Biochemist: The target is small ribosomal subunit protein bS16 from Blochmanniella floridana: MVRIRLARGGCKKSPFYYIVVTDSRNSRDGRFIERIGFFNPVELDIKKRLRVNLDRVRYWLSNGAQPSDRVFVLIKWSKNVY

The starting nanobody, numbered sequentially, is: DVQLQESGGGSVQAGGSLTLSCTASGLTFRNYFLGWYRQAPGKERELIATILSGGNTYYKDSVQGRFIITRDNTGDNTKSTVTLQMNRLKPEDTAVYYCNTESTRTLEDTWGQGTRVTVSS

The two are predicted to dock like this:
């Protein structure tokens, strides 16, 4: 099953999340198919805090990818924040 | 077909409370999101509260702590009632409030007709 989820990145002092497309059949190695955005919760500049490539989201959704709850909320809010 | 209908709008003095209601029908598992938008005169429509089918909620900062979104999926998976409890209302909350869902497959939005809320000082 193809999923869209958050993957923790950044350093230990500064949490940072990539929004990634993964295939759940491939184990939990942290591997992913594609990075389609990011979410930096500690970023002060709202324009730099969240970025989602909506064209890639639409592509993967049309191919049956399932976003996690948190990813879906981020997608929705990215359409309305900037 | 998804259909949304809002009710509960009206006029209230600042500091007062209102409860908006939205009845949704024709939902599928792809309508994971239900939420409320509002549009003040001369402003763009803005998302203010969301609730997912699992019950998780998210709020815009300007309404956090004053507005409460709840969802009741009694009986039929294709229907839902969503409420927005609005407390400590301010004149800047004056707007037309819209119920909304979005397909998780296409990101296509479906809107209600809107319900007007007026908050007088």
């Amino acid at each position: 099953m193809v999923r869209i989820r958050l993957a923790r990145g950044g350093c230990k002092k500064s949490p940072f999340y990539y929004i990634v497309v993964t295939d759940s059949r491939n184990s939990r190695d942290g591997r992913f198919i594609e990075r389609i955005g990011f979410f930096n919760p500690v970023e002060l500049d709202i324009k730099k805090r969240l970025r989602v490539n909506l064209d890639r989201v639409r592509y993967w959704l049309s191919n049956g990818a399932q976003p996690s709850d948190r990813v879906f909320v981020l997608i929705k809010w990215s359409k309305n924040v900037y | 077909d998804v259909q949304l209908q809002e009710s509960g709008g009206g006029s209230v003095q600042a500091g007062g409370s209102l409860t908006l209601s939205c009845t949704a029908s024709g939902l599928t598992f792809r309508n994971y999101f239900l939420g409320w938008y509002r549009q003040a005169p001369g402003k763009e429509r803005e998302l203010i509260a969301t609730i997912l089918s699992g019950g998780n909620t998210y709020y815009k900062d300007s309404v956090q702590g004053r507005f409460i979104i709840t969802r009741d999926n009694t009986g039929d998976n294709t229907k839902s009632t969503v409420t927005l409890q609005m407390n400590r209302l301010k004149p800047e909350d004056t707007a037309v409030y819209y119920c909304n869902t979005e397909s998780t497959r296409t990101l296509e939005d479906t809107w209600g007709q809107g319900t007007r809320v007026t908050v007088s000082s």

Structural biologist: The complexes are all models, so structures and binding outcomes alike are predictions, not measurements.

Biochemist: What do p.Leu52Gly in the binder's CDR2 and p.Thr104Ile in its CDR3 do?

Structural biologist: Predicted binding is far stronger, and this becomes the working design. Ile104 adds the target's Pro67 to the Phe72 contact threonine made. Gly52 largely gives up leucine's packing against target Asp69 and Val73, but may let the loop settle closer: binder Ser53 gains a backbone hydrogen bond to Asp69, and Thr50 bonds to target Trp77. Neither mutation can take sole credit.

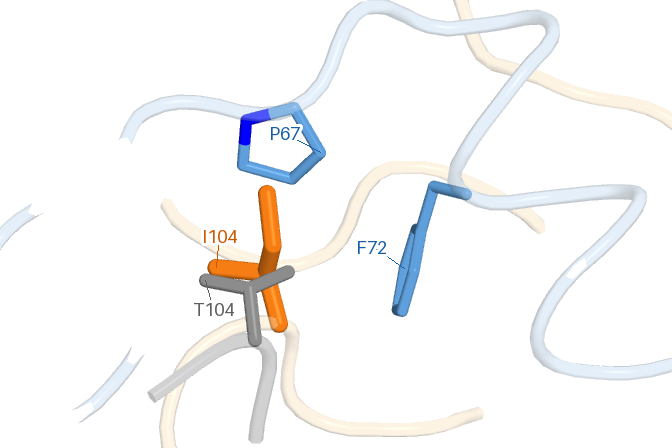
Position 104 with p.Thr104Ile near target Pro67 and Phe72, with the old side chain gray, the new one orange and target residues blue. These views use one predicted model apiece and draw its polar contacts as dashes; the text follows the consensus of the predictions, so the two can differ.

Biochemist: What about p.Gly52Leu with p.Glu102Tyr in CDR3?

Structural biologist: This variant is predicted to bind far worse, with no reliable docking. Glu102 forms salt bridges with target Lys76 and Lys79, which neutral tyrosine cannot replace. Restoring leucine may also crowd CDR2.

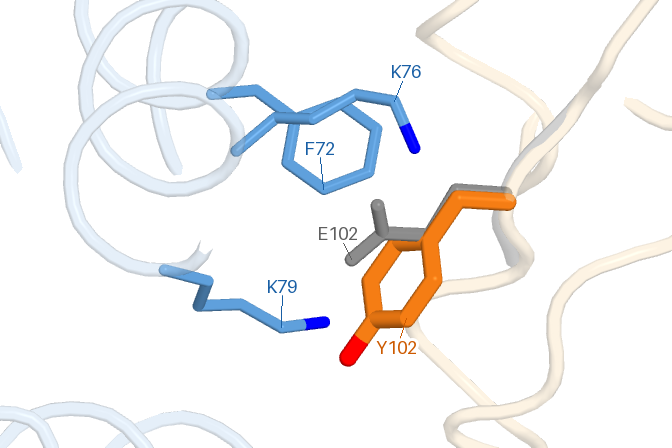
The p.Glu102Tyr mutation, laid onto the earlier pose, beside target Phe72, Lys76 and Lys79.

Biochemist: And p.Thr50Phe with p.Ser103Ile?

Structural biologist: Predicted binding is greatly reduced, and placement becomes uncertain. Thr50 rests against the target's Lys76 and Trp77; phenylalanine cannot keep its hydrogen bond and may be too large. Ser103 only grazes target Phe72, so its part is unclear.

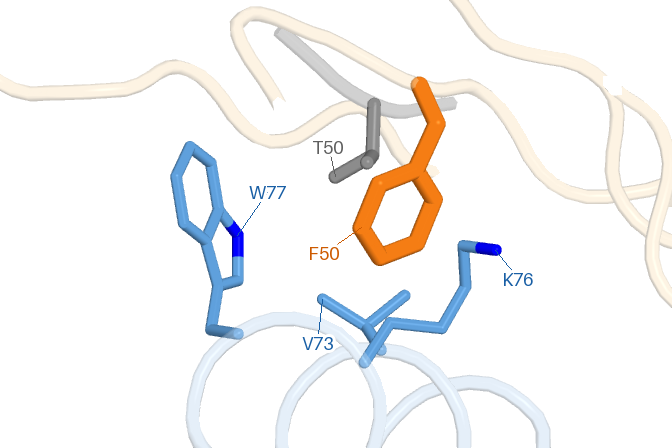
The p.Thr50Phe mutation beside target Val73, Lys76 and Trp77.

Biochemist: How do p.Ser53Arg and p.Ile104Trp fare?

Structural biologist: Predicted binding is essentially unchanged, so the working design stays. Trp104 reaches target Leu61 as well as Pro67 and Phe72. However, binder Arg105 loses its hydrogen bond to Leu61's backbone, and position 53 its bond to Asp69, perhaps cancelling any gain.

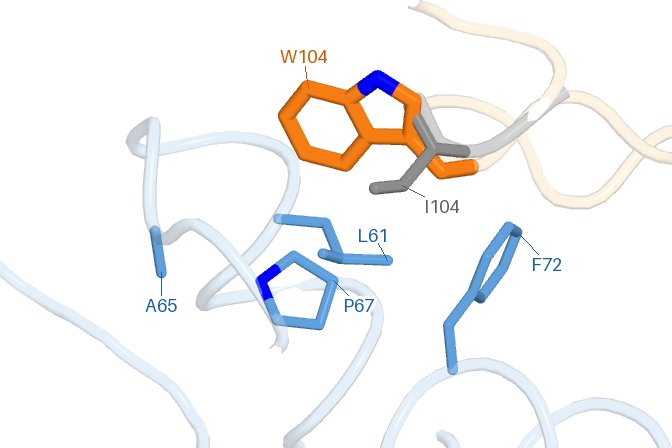
The p.Ile104Trp mutation among target Leu61, Ala65, Pro67 and Phe72.

Biochemist: What happens with p.Asn100Lys and p.Asp109Glu in CDR3?

Structural biologist: The modelled interface deteriorates sharply, leaving no trustworthy pose. Both original residues engage target Lys76, Asn100 by a hydrogen bond and Asp109 by a salt bridge. Glutamate preserves the charge, so I suspect Lys100, which brings a positive charge toward another.

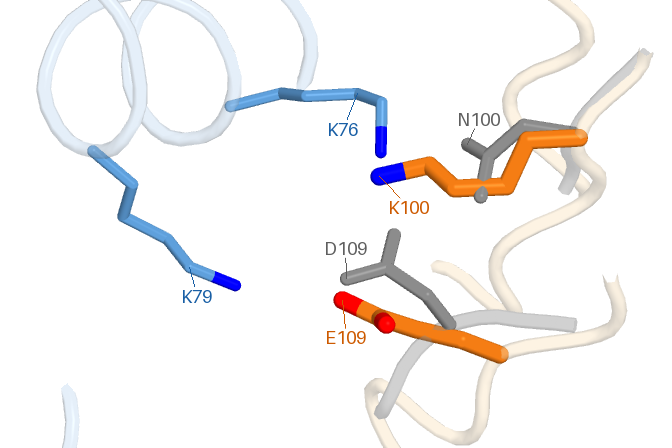
The p.Asp109Glu and p.Asn100Lys mutations, laid onto the earlier pose, near target Lys76 and Lys79.

Biochemist: And p.Glu102Val with p.Arg105Ile?

Structural biologist: The pair is far inferior by the score, and no dependable complex emerges. Valine cannot form Glu102's salt bridges, nor can isoleucine's side chain replace Arg105's hydrogen bonds to the backbone of target Leu61 and Ala65. Either loss could matter.

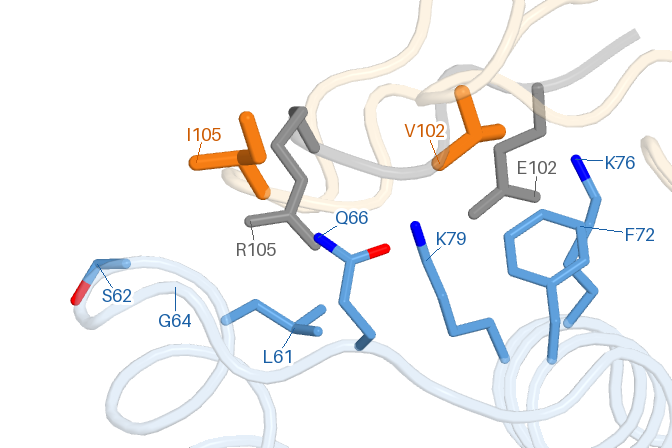
The p.Glu102Val and p.Arg105Ile mutations with target Leu61, Ser62, Gly64, Gln66, Phe72, Lys76 and Lys79.

Biochemist: In CDR2, what comes of p.Asn56Ser and p.Tyr58Met?

Structural biologist: The variant is predicted to bind better and becomes the working design. Ser56 keeps asparagine's hydrogen bond to target Asp69 and adds one through its backbone, as does binder Gly55. Tyr58 touched target Phe39 and Trp77; Met58 also reaches Val73, Leu74 and Tyr82, its flexible chain apparently suiting this hydrophobic patch. Both mutations may contribute.

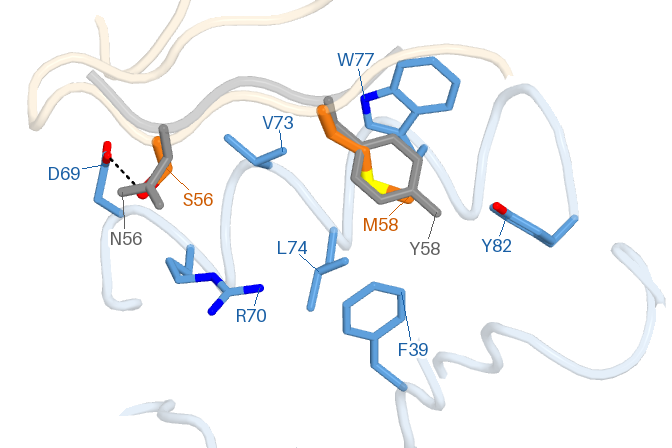
The p.Tyr58Met and p.Asn56Ser mutations with target Phe39, Asp69, Arg70, Val73, Leu74, Trp77 and Tyr82.

Biochemist: What about p.Gly52Asn with p.Ile104Thr?

Structural biologist: Predicted binding is weaker. Thr104 keeps target Phe72 but loses Pro67. Asn52 makes little contact, and binder residues 53 to 55 lose their backbone bonds to target Asp69, suggesting that the loop's shape depends on glycine at 52.

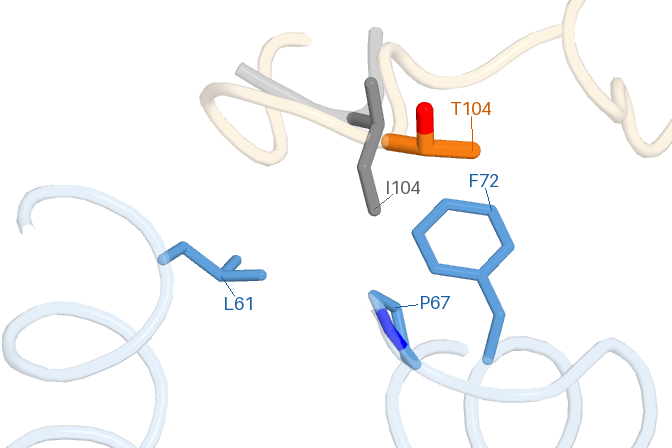
The p.Ile104Thr mutation near target Leu61, Pro67 and Phe72.

Biochemist: And p.Tyr59Thr with p.Ile104Met?

Structural biologist: Predicted binding holds about level, and neither is kept. Either residue at 59 merely brushes target Trp77. Met104 adds target Leu61 to Pro67 and Phe72, again without evident benefit.

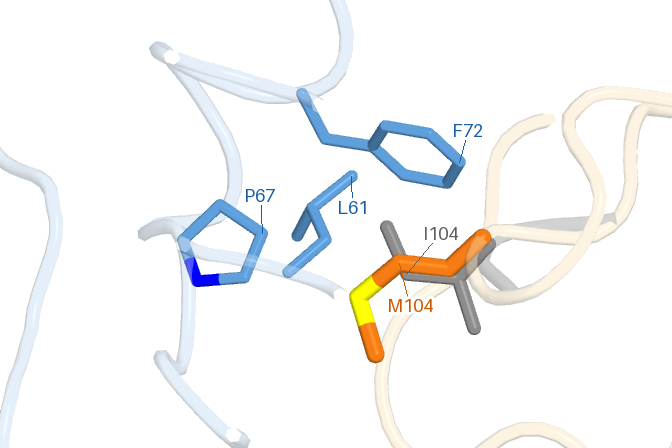
The p.Ile104Met mutation near target Leu61, Pro67 and Phe72.

Biochemist: How do p.Ser56Trp and p.Met58Phe compare?

Structural biologist: They are about equal to the working design by the score, so it stands. Trp56 covers target Phe39, Arg70, Val73 and Leu74, while Phe58 retains only Phe39 and Trp77. Binder residues 54 to 56 lose their hydrogen bonds to target Asp69, so new packing seems to replace polar contacts.

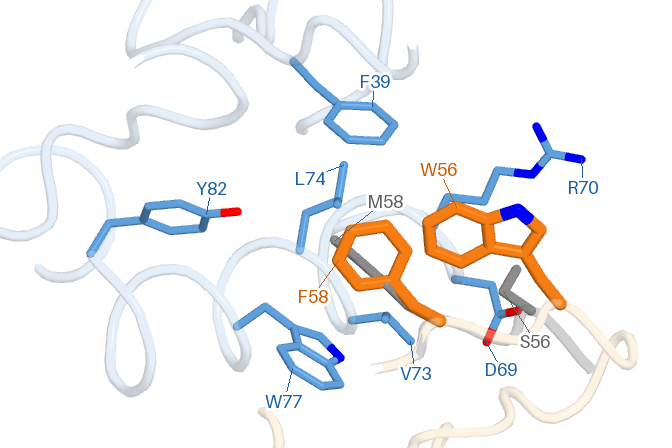
The p.Ser56Trp and p.Met58Phe mutations with target Phe39, Asp69, Arg70, Val73, Leu74, Trp77 and Tyr82.

Biochemist: What does p.Ile104Trp do alongside p.Leu107Val?

Structural biologist: This combination is predicted to bind worse. Leu107 lies against target Arg58 and Leu61, with a backbone bond to Lys79; the shorter valine makes no lasting contact. Trp104 again adds Leu61 and was tolerated earlier, making valine the likelier cause.

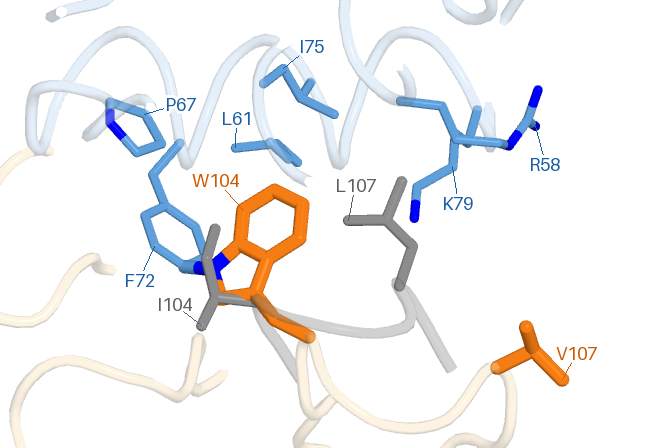
The p.Ile104Trp and p.Leu107Val mutations with target Arg58, Leu61, Pro67, Phe72, Ile75 and Lys79.

Biochemist: And p.Thr50Tyr with p.Leu107Asn?

Structural biologist: Predicted binding is much weaker. Tyr50 touches target Lys76 and Trp77 but lacks threonine's hydrogen bond. Polar Asn107 bonds to target Lys79 yet abandons leucine's packing, and binder Ile104 slips off Pro67. Both positions have disappointed before, so the blame may be shared.

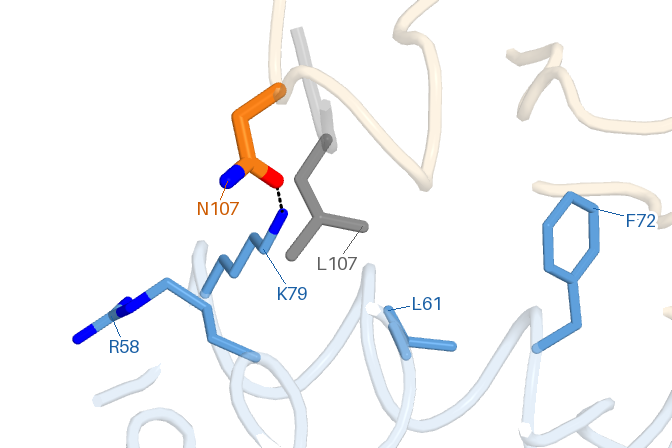
The p.Leu107Asn mutation near target Arg58, Leu61, Phe72 and Lys79.

Biochemist: What about p.Phe33Gly in CDR1 with p.Asp109Glu?

Structural biologist: The modelled interface improves, giving a new working design. Gly33 gives up nearly all of phenylalanine's contact with target Phe72 and Lys76, but binder Glu102 now packs against Phe72 and Thr50 against Lys76. Removing the ring may make room, though its effect isn't isolated. Glu109 keeps the salt bridge to Lys76, which strengthens my earlier suspicion of Lys100.

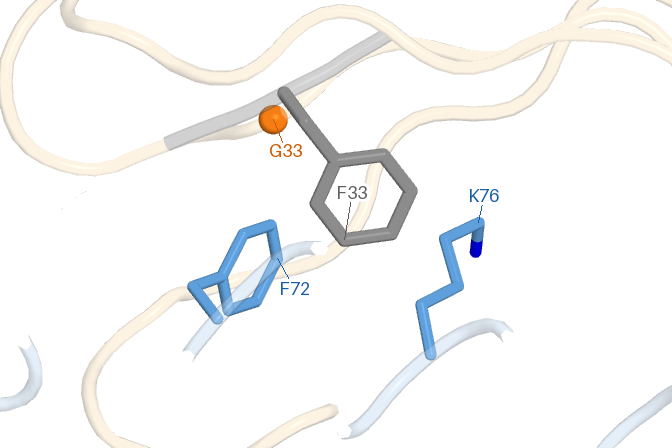
The p.Phe33Gly mutation beside target Phe72 and Lys76.

Biochemist: How do p.Gly52Tyr and p.Met58Ile turn out?

Structural biologist: Predicted binding is severely reduced. Tyr52 gains contact with target Phe72 and Val73, but binder residues 53, 55 and 56 lose their backbone bonds to Asp69, as though the ring displaces the loop. Branched Ile58 keeps target Val73 and Trp77 but misses Leu74.

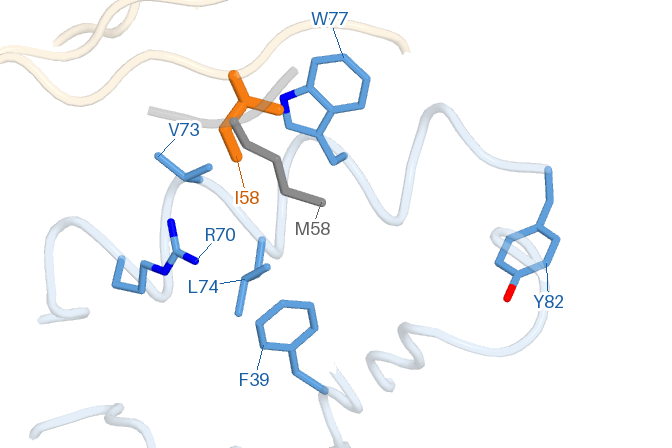
The p.Met58Ile mutation with target Phe39, Arg70, Val73, Leu74, Trp77 and Tyr82.

Biochemist: And p.Ser53Asn with p.Gly55Leu?

Structural biologist: Predicted binding barely moves, and the working design remains. Both positions still bond to target Asp69 through the backbone, which probably explains the tolerance, although binder Ile104 loses Pro67.

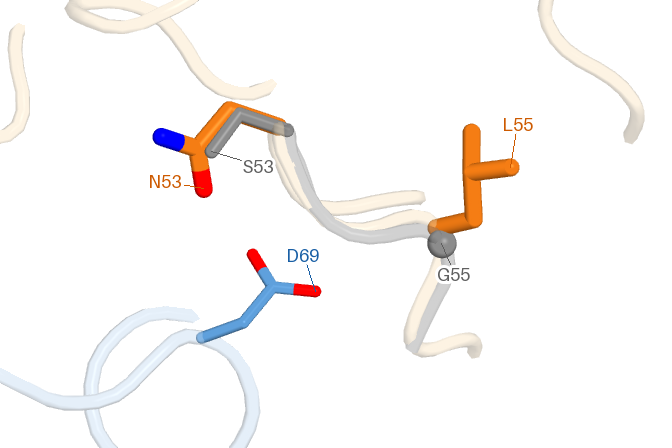
The p.Ser53Asn and p.Gly55Leu mutations around target Asp69.

Biochemist: What of p.Ser53Gln and p.Gly55Arg?

Structural biologist: The variant is roughly tied by the score and isn't adopted. The same backbone bonds persist, and arginine forms no salt bridge with target Asp69 despite its charge.

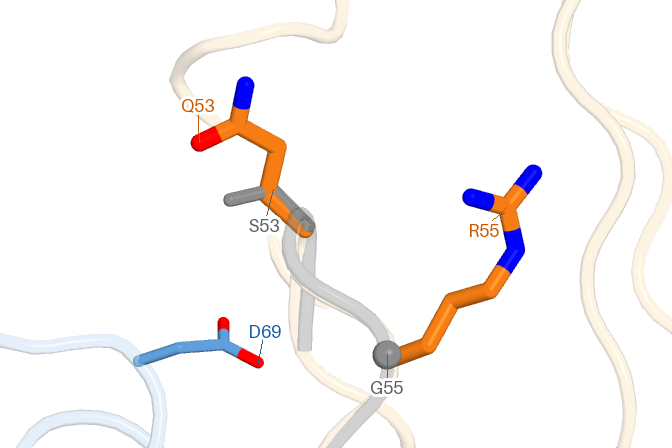
The p.Ser53Gln and p.Gly55Arg mutations around target Asp69.

Biochemist: And p.Gly55Leu with p.Ser56Thr?

Structural biologist: Predicted binding is about the same, so neither carries forward. Leu55 keeps the backbone bond, and Thr56 preserves serine's bonds to target Asp69 while adding contact with Val73. Binder Glu109 gains a salt bridge to target Lys79, without apparent advantage.

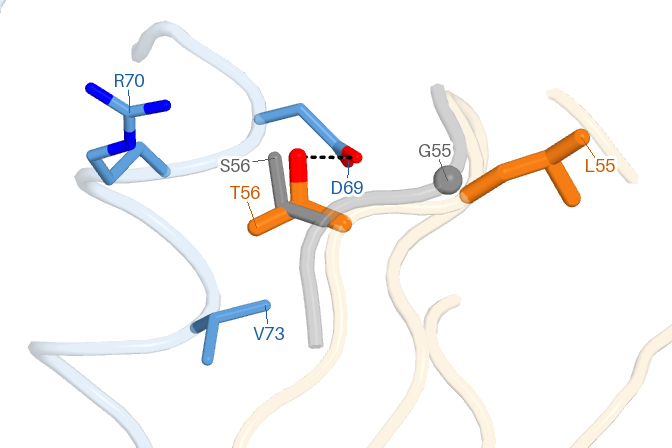
The p.Ser56Thr and p.Gly55Leu mutations near target Asp69, Arg70 and Val73.

Biochemist: Which design is best overall?

Structural biologist: The one carrying p.Phe33Gly, p.Leu52Gly, p.Asn56Ser, p.Tyr58Met, p.Thr104Ile and p.Asp109Glu, predicted to bind far better than the start: DVQLQESGGGSVQAGGSLTLSCTASGLTFRNYGLGWYRQAPGKERELIATIGSGGSTMYKDSVQGRFIITRDNTGDNTKSTVTLQMNRLKPEDTAVYYCNTESIRTLEETWGQGTRVTVSS

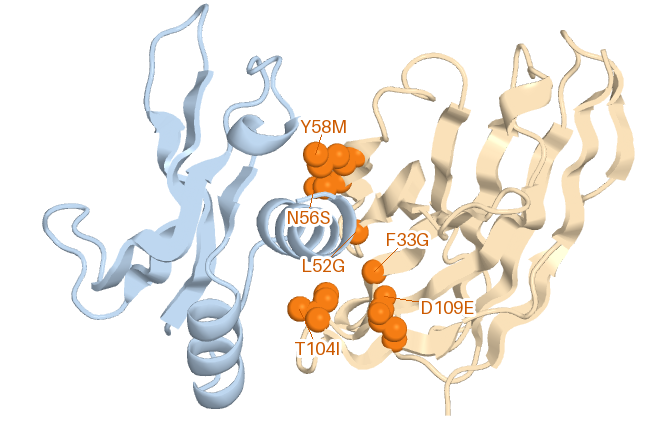
The final complex, with the target pale blue, the binder pale orange and side chains that differ from the start as orange spheres.

Biochemist: What does this target want from a binder?

Structural biologist: The predictions favor acidic and neutral polar partners for its lysines: binder Glu102 pairs with Lys76 and Lys79, while Glu109 and Asn100 engage Lys76. Target Asp69 takes backbone hydrogen bonds from binder residues 53 to 56, apparently helped by glycine at 52 and serine or threonine at 56. Side chains at 53 and 55 can vary.

Hydrophobic residues suit the flanking patches: binder Met58 on target Val73, Leu74 and Trp77, Ile104 on Pro67 and Phe72, and Leu107 on Leu61 and Ile75. Binder Thr50 and Arg105 add hydrogen bonds, glycine fits at 33, and framework Tyr37 and Leu47, never varied, rest against target Lys76 and Asn80.

Because mutations came in pairs, individual causes remain inferred. Still, the predictions argue against aromatic rings at binder position 50, larger residues at 52, lysine at 100, losing the acid at 102, and a shorter or polar side chain at 107.